User: An exposed strand edge offers backbone hydrogen bonds, but a binder must also suit the greasy and charged side chains around it. That is the problem on this bacterial acylphosphatase, where the site spans strands and a neighboring helix.

The target is: MSEIRKRIVFYGRVQGVGFRYTAKYLAQSLQLTGWVKNEWDGTVTMEIQGREPMINKLLVGLNQGHFITIEGMDTEEIPLEKESSFTVR

The starting nanobody is: QLQLVESGGGLVQAGGSLRLSCTASGFEYLMGWFRQGPGKEREFVASIYEEGGITNYADSVKGRFTISRDNAKNTLYLQMNSLKSEDTAVYYCAASEKPNRGQASDEELYDYWGKGTRVTVSS

Folding the sequences together gives this model.
């Protein structure tokens, strides 16, 4: 089973709309690890690790959030980390 | 060099539909459609990221236009329904191969542009 890790910056209507808790719920159900954090500039940064098809399913689910509007996304693959959970920061 | 070729433009009556196609010669992280109407500046229409099916639409086309892509054919589509005279424009396909910082509606994020295909909506 091949895992990857990505750092993703989300732009748009992503703070104050349940984004971080939606991400946590999806990550837990898809067996993904990492973290999600609101940034001072109104963006959200997420590091997400696991099987790439499951990461894509998480992104699909986030995009379906009723109040969430993702207007931009900047993705970078980064080194794997030893993690057992997905946390909100 | 990435090449983008649009097709599908033409003359259509108001209320009608058209589907635009854009064939790309390579892999694109972000693709979009922009348009330029008579006497107007070029404006954002719609965008789609490779990942997650993340799409964005200009408010003026929301609910009427649908962007999609077929990765097997390296082809971007714009389904345009309920066309209005205000939709008359040259439509441009655009792409960026690299991760971008900012909003997908920002024209400056797109490195490659097609020559455009003309859409005329008659009343």
């Amino acid at each position: 089973m091949s895992e990857i890790r990505k750092r993703i910056v989300f732009y748009g209507r992503v703070q104050g709309v349940g984004f971080r808790y939606t991400a946590k719920y999806l990550a837990q159900s898809l067996q993904l690890t990492g973290w999600v954090k609101n940034e001072w500039d109104g963006t959200v940064t997420m590091e997400i690790q696991g099987r790439e098809p499951m990461i894509n399913k998480l992104l699909v689910g986030l995009n379906q959030g009723h109040f969430i509007t993702i207007e931009g996304m900047d993705t970078e693959e980064i080194p794997l980390e030893k993690e057992s959970s997905f946390t909100v920061r | 060099q990435l090449q983008l070729v649009e097709s599908g433009g033409g003359l259509v009556q108001a209320g009608g539909s058209l589907r635009l196609s854009c064939t790309a010669s390579g892999f694109e992280y972000l693709m979009g459609w922009f348009r330029q109407g008579p006497g107007k500046e070029r404006e954002f229409v719609a965008s789609i990221y490779e990942e997650g099916g993340i799409t964005n639409y200009a408010d003026s086309v929301k609910g009427r236009f649908t962007i999609s892509r077929d990765n097997a054919k390296n082809t971007l589509y714009l389904q345009m329904n309920s066309l209005k005279s205000e939709d008359t424009a040259v439509y441009y396909c655009a792409a960026s191969e690299k991760p971008n910082r900012g909003q997908a509606s920002d024209e400056e994020l797109y490195d490659y542009w097609g020559k455009g295909t003309r859409v005329t909506v008659s009343s």

How do they meet?

Reply: Nothing here has been made or assayed; structures and outcomes alike are computed. Numbering runs sequentially along each chain rather than by an antibody scheme. The binder lies along target I70 to T75, reaches the helix at target N56 and N63, and forms a salt bridge with target K6. Each trial is compared with the working design, meaning the best so far.

User: Binder Y29 rests against target T75, hydrogen bonding to it and to the backbone of target M73 and T75. True or false: with Y29W, predicted binding is no longer as good.

Reply: True, it is predicted to bind less well. No reliable pose emerges, but tryptophan is bulkier and lacks the hydroxyl that probably supports those bonds.

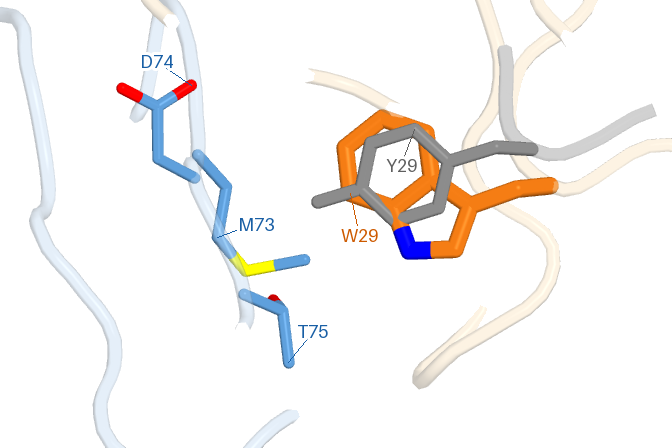
Y29W near target M73, D74 and T75, with the old side chain gray, the new one orange and target residues blue. Throughout, dashed lines are the polar contacts of just the one model drawn; the description keeps to bonds found in a majority of the models.

User: Binder G102 grazes target Y11, G72 and M73. Does G102F improve complementarity?

Reply: No, predicted binding worsens, and the binder's placement becomes uncertain. There may be too little room for a ring here.

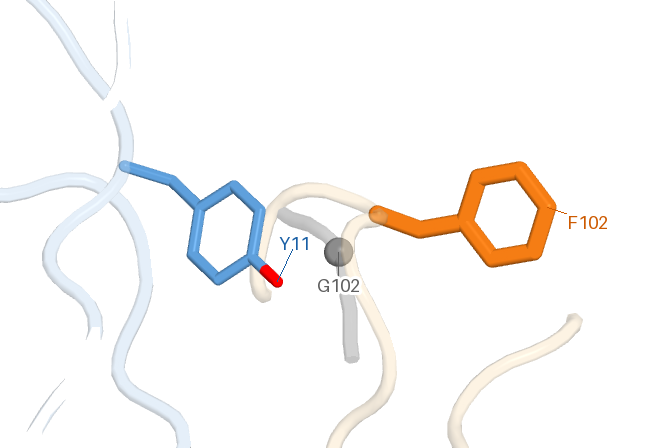
G102F beside target Y11.

User: Binder R101 lightly touches target Y11 and D74. I need something at least as good as the working design. Does R101Y clear that bar?

Reply: No, it is predicted to fall short. There is no dependable structure to inspect, though removing a positive charge near target D74 is a plausible cost.

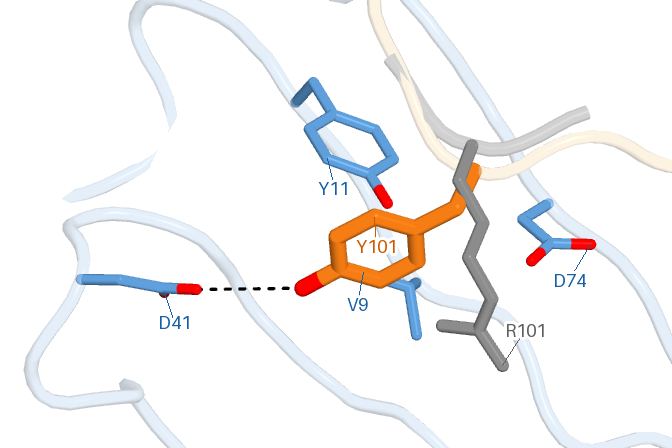
R101Y among target V9, Y11, D41 and D74.

User: Assume G102Y replaces the glycine that skims target Y11, G72 and M73. Is binding predicted to drop?

Reply: Yes, it is predicted to drop, again without a trustworthy pose. The ring fares poorly with or without a hydroxyl, suggesting that this loop needs glycine's small size or flexibility.

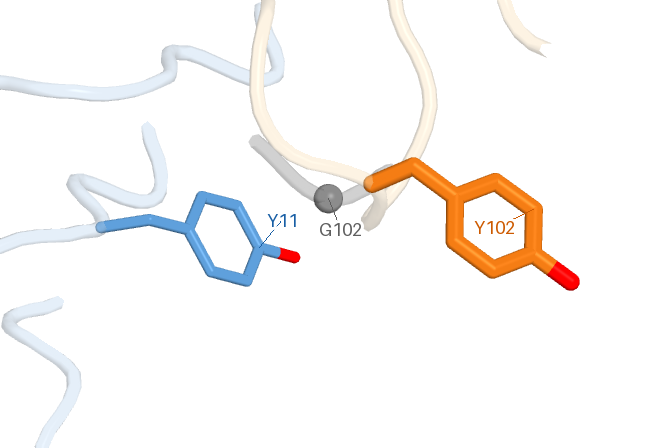
G102Y beside target Y11.

User: Binder N100 makes only glancing contact with target M73 and D74. Does N100K strengthen the binder's hold?

Reply: Yes, predicted binding strengthens greatly, and N100K enters the working design. Lysine brushes the same residues just as lightly, so contacts do not explain the gain. Attraction to the acidic target D74 may contribute.

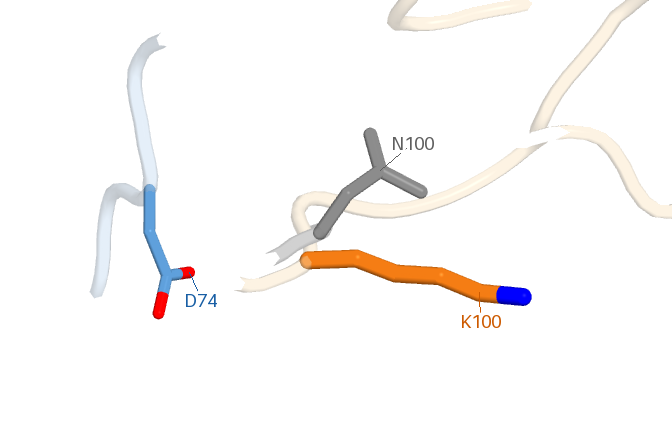
N100K near target D74.

User: The backbone of binder G53 hydrogen bonds to target N63. Imagine the working design with only G53S changed. How would its affinity compare?

Reply: Predicted affinity is far lower, with no well-defined binding arrangement. This turn may need a backbone shape that glycine adopts more easily than serine.

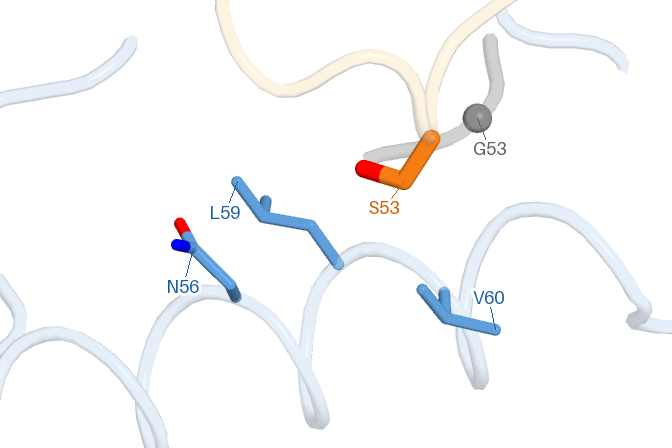
G53S facing target N56, L59 and V60.

User: Binder E50 has no lasting contact with the target. True or false: with E50S, the binder no longer matches the working design's predicted binding strength.

Reply: False; it is predicted to bind better, so E50S is carried forward with N100K. Serine makes no steady contact either, so the effect is presumably indirect, perhaps through loop shape or less negative charge near a site with several acids.

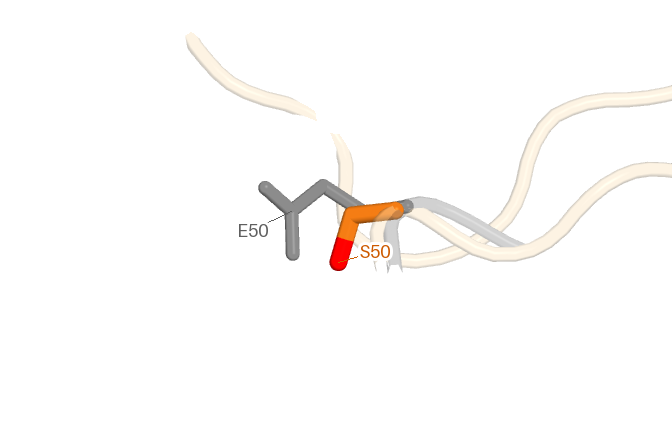
E50S, with no target residue close enough to draw.

User: Binder K100 sits at the fringe of target M73 and D74. Does K100R improve complementarity?

Reply: No, predicted binding worsens sharply. Arginine keeps the same faint contacts, leaving the loss unexplained. Positive charge alone seems insufficient, and lysine's slimmer tip may matter.

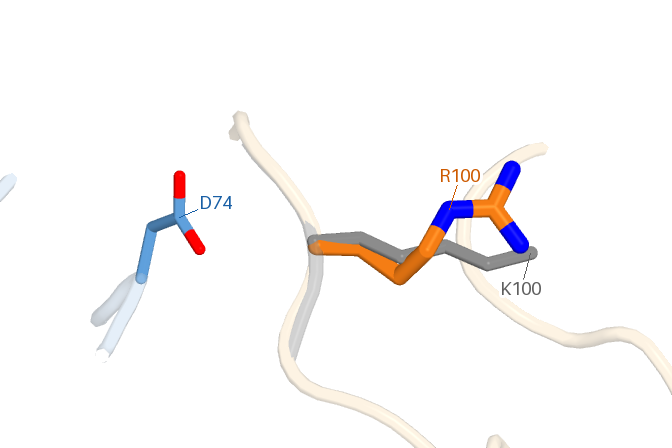
K100R near target D74.

User: Binder Y49 lies against target G72 and M73 and hydrogen bonds to the latter's backbone. I need to at least match the working design. Does Y49I manage that?

Reply: No, it is predicted to fall far short, and its pose is unresolved. Target G72 has no side chain, which probably lets a flat ring lie close to the strand. Branched isoleucine offers neither that shape nor a hydroxyl.

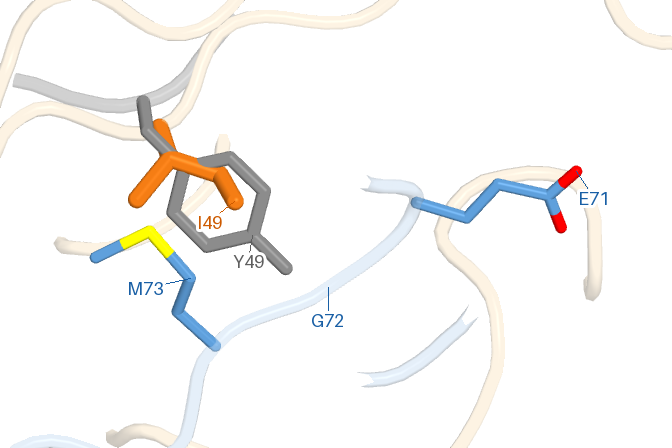
Y49I over target E71, G72 and M73.

User: The binder's N56 hydrogen bonds to the backbone of target I70 and leans on target E71. Assume N56F is introduced. Is binding predicted to drop?

Reply: Yes, a large drop is predicted. Phenylalanine meets target T69 and E71, but the hydrogen bond disappears, and binder E51 loses contact with target L59. The new packing apparently cannot replace a polar partner for the exposed backbone.

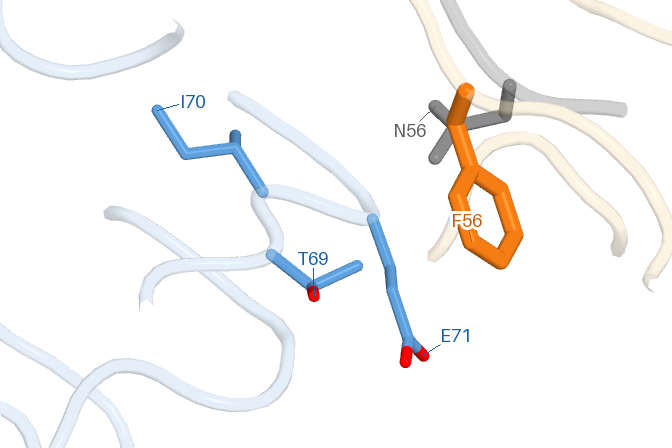
Binder N56F alongside target T69, I70 and E71.

User: Binder G52 hydrogen bonds through its backbone to the target's N56. Does G52F strengthen the hold?

Reply: No, predicted binding gets much weaker. The ring contacts target N56, L59, M73 and T75, while binder Y29 gains a hydrogen bond to the target M73 backbone and binder R101 a salt bridge with target D74. However, binder positions 52 and 53 both lose their backbone bonds to the helix, and binder E51 leaves target L59. The added bulk probably pries this turn out of place.

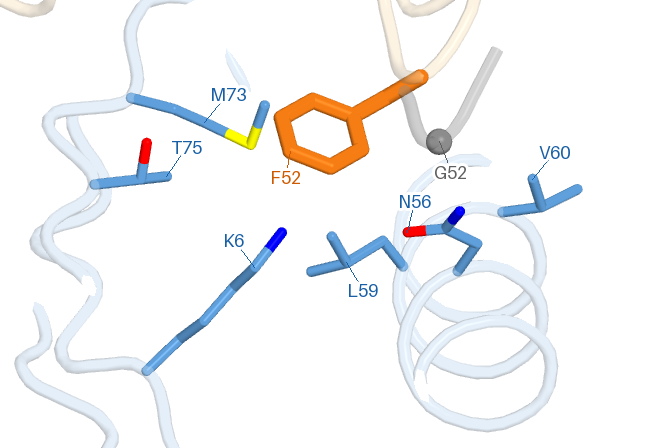
G52F among target K6, N56, L59, V60, M73 and T75.

User: Binder G102 still only grazes target Y11, G72 and M73. Imagine G102F again, now alongside E50S/N100K. How would affinity compare?

Reply: It is predicted to be far lower than the working design's, with no convincing pose. The retained substitutions do not seem to make room for a ring.

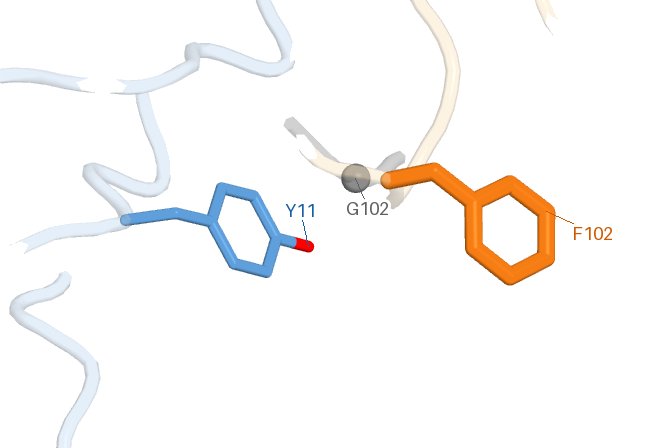
G102F next to target Y11.

User: Binder Q103 touches and hydrogen bonds to target E71. True or false: with Q103Y, predicted binding is no longer as good.

Reply: False; predicted binding improves, and Q103Y joins the working design. Tyrosine gives up the hydrogen bond but lies against both target Y11 and E71, and binder R101 also settles against target Y11. Broader packing around that aromatic residue likely outweighs a bond for which water competes.

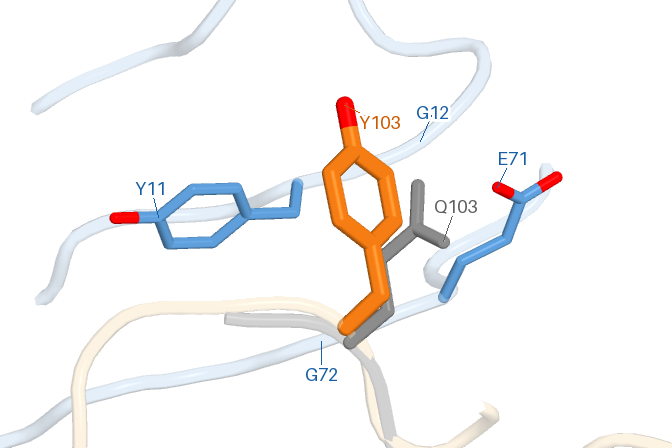
Q103Y near target Y11, G12, E71 and G72.

User: Binder E51 forms the salt bridge with target K6 and rests on target L59 and M73. Does E51D improve complementarity?

Reply: No, predicted binding worsens. Aspartate keeps the bridge and the target M73 contact and hydrogen bonds to target T75, but sits near the like charge of target E52. Binder I54 takes over the contact with target L59, while binder G53 loses its bond to target N63. The shorter acid may shift the loop to reach its partner.

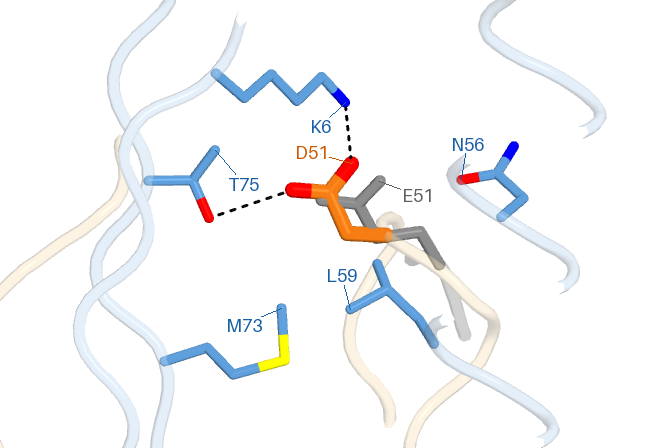
E51D among target K6, N56, L59, M73 and T75.

User: Binder I54 nestles among target N63, I70 and M73. My bar is still the working design. Does I54Q clear it?

Reply: No, it is predicted to fall far short. Glutamine hydrogen bonds to the backbone of target L59 and still meets target N63 and M73, but loses target I70. Binder E51 also leaves target L59 and nears the negative target E52. A polar amide probably suits this greasy patch poorly.

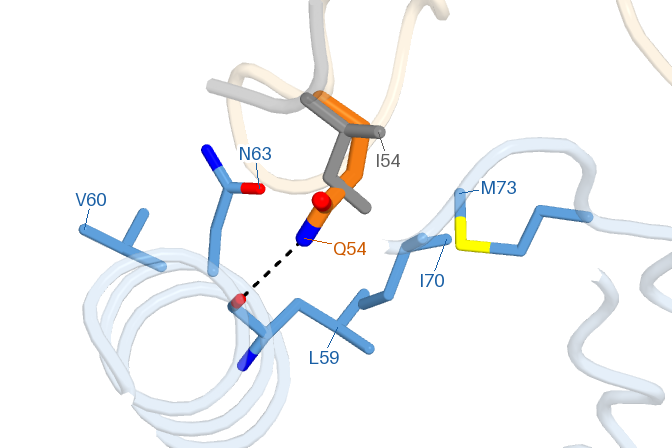
I54Q facing target L59, V60, N63, I70 and M73.

User: Assume I54R instead replaces that isoleucine against target N63, I70 and M73. Is binding predicted to drop?

Reply: Yes, it is predicted to drop steeply, and the binder cannot be placed reliably. Burying a long, charged side chain among nonpolar groups is likely costly.

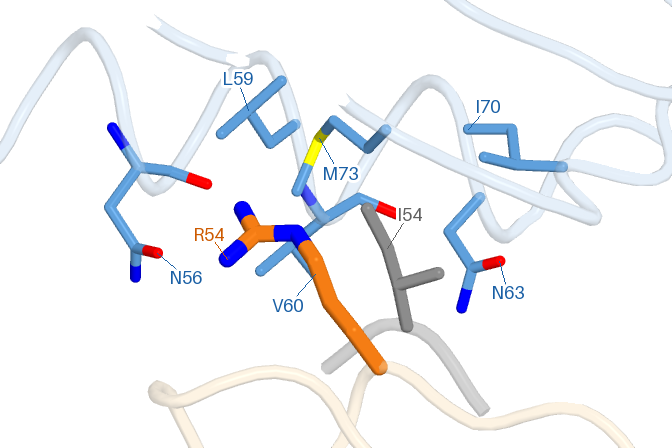
I54R laid onto the earlier design's pose, with target N56, L59, V60, N63, I70 and M73.

User: Y49R replaces the binder ring that covers target G72 and M73 and bonds to the strand's backbone. Does it strengthen the hold?

Reply: No, predicted binding becomes much weaker, and the new contacts are uncertain. Arginine can donate hydrogen bonds, but its flexible chain probably cannot reproduce the ring's fit.

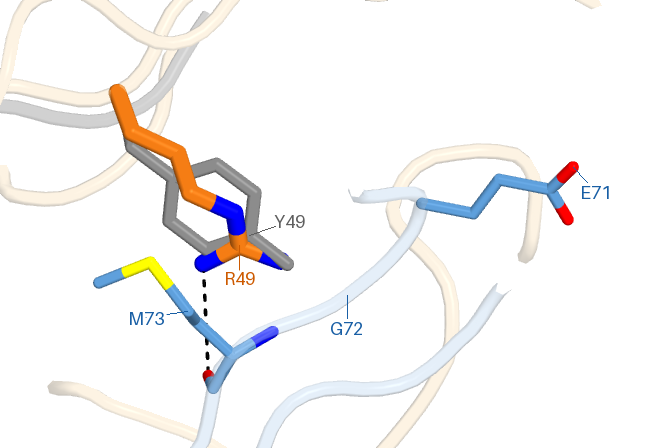
Y49R over target E71, G72 and M73.

User: Imagine changing only G53N, where the binder's backbone bonds to target N63. How would affinity compare?

Reply: Predicted affinity is roughly unchanged, and the working design keeps glycine. Asparagine preserves the bond and adds contact with target V60. It adopts glycine-like backbone angles more readily than serine does, which could explain their different outcomes.

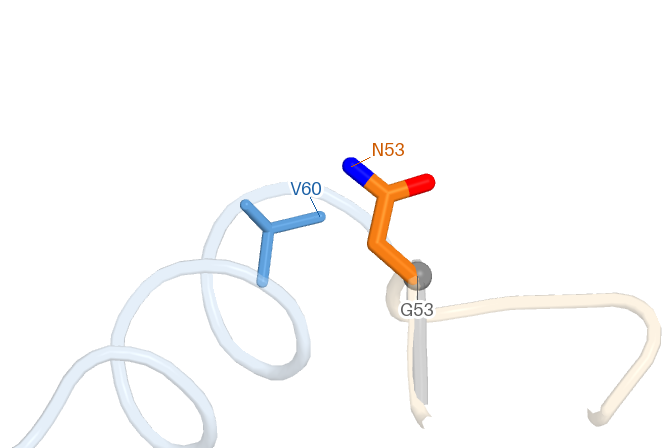
G53N beside target V60.

User: Y49S puts a small side chain where the binder's tyrosine covers target G72 and M73 and bonds to the backbone. True or false: predicted binding is no longer as good.

Reply: True, it is predicted to bind far less well. Serine scarcely reaches target M73, binder G52 and G53 lose their bonds to the helix, and binder E51 loses target L59. Tyrosine seems both to position its hydroxyl and to brace the neighboring turn.

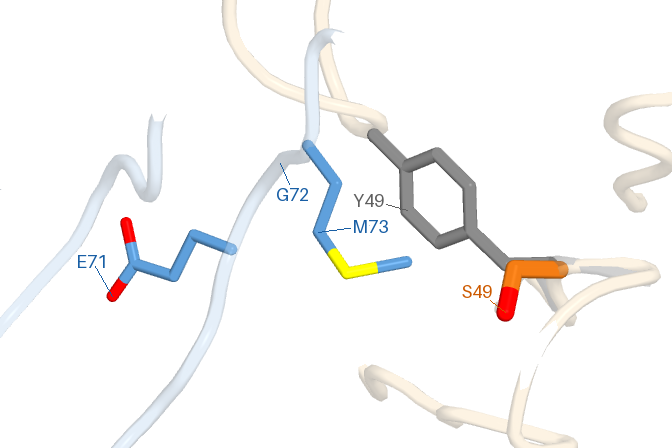
Y49S near target E71, G72 and M73.

User: Which design ranks highest overall?

Reply: The E50S/N100K/Q103Y variant, which has a confidently modelled interface and is predicted to bind far better than the start.

Its sequence is: QLQLVESGGGLVQAGGSLRLSCTASGFEYLMGWFRQGPGKEREFVASIYSEGGITNYADSVKGRFTISRDNAKNTLYLQMNSLKSEDTAVYYCAASEKPKRGYASDEELYDYWGKGTRVTVSS

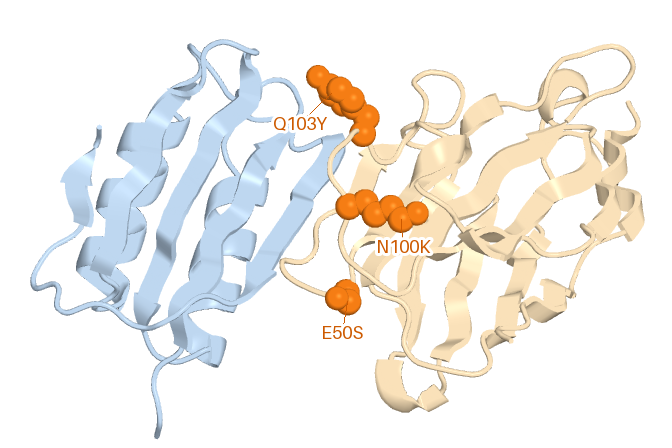
The whole final complex, with the target pale blue, the binder pale orange and the E50S/N100K/Q103Y side chains as orange spheres.

User: What does this target want from a binder?

Reply: The predictions favor hydrogen bond partners for its exposed backbone: binder Y49 for target M73, binder N56 for target I70, and the binder's A104 backbone for target E71. They favor nonpolar isoleucine at binder 54, glutamate at 51 reaching target K6, and a turn that bonds to the helix, with glycine at 52 and glycine or asparagine at 53. Around target Y11, D74 and T75, the preferred binder residues are Y29, R101 and Y103. Binder K100 and S50 are favored too, despite little or no direct contact.

The predictions argue against rings at binder 52, 56, 101 or 102, tryptophan at 29, serine at 53, polar or charged residues at 54, and giving up Y49. Even swaps that keep the charge, K100R and E51D, are disfavored, and extra packing appears a poor trade when it costs backbone hydrogen bonds.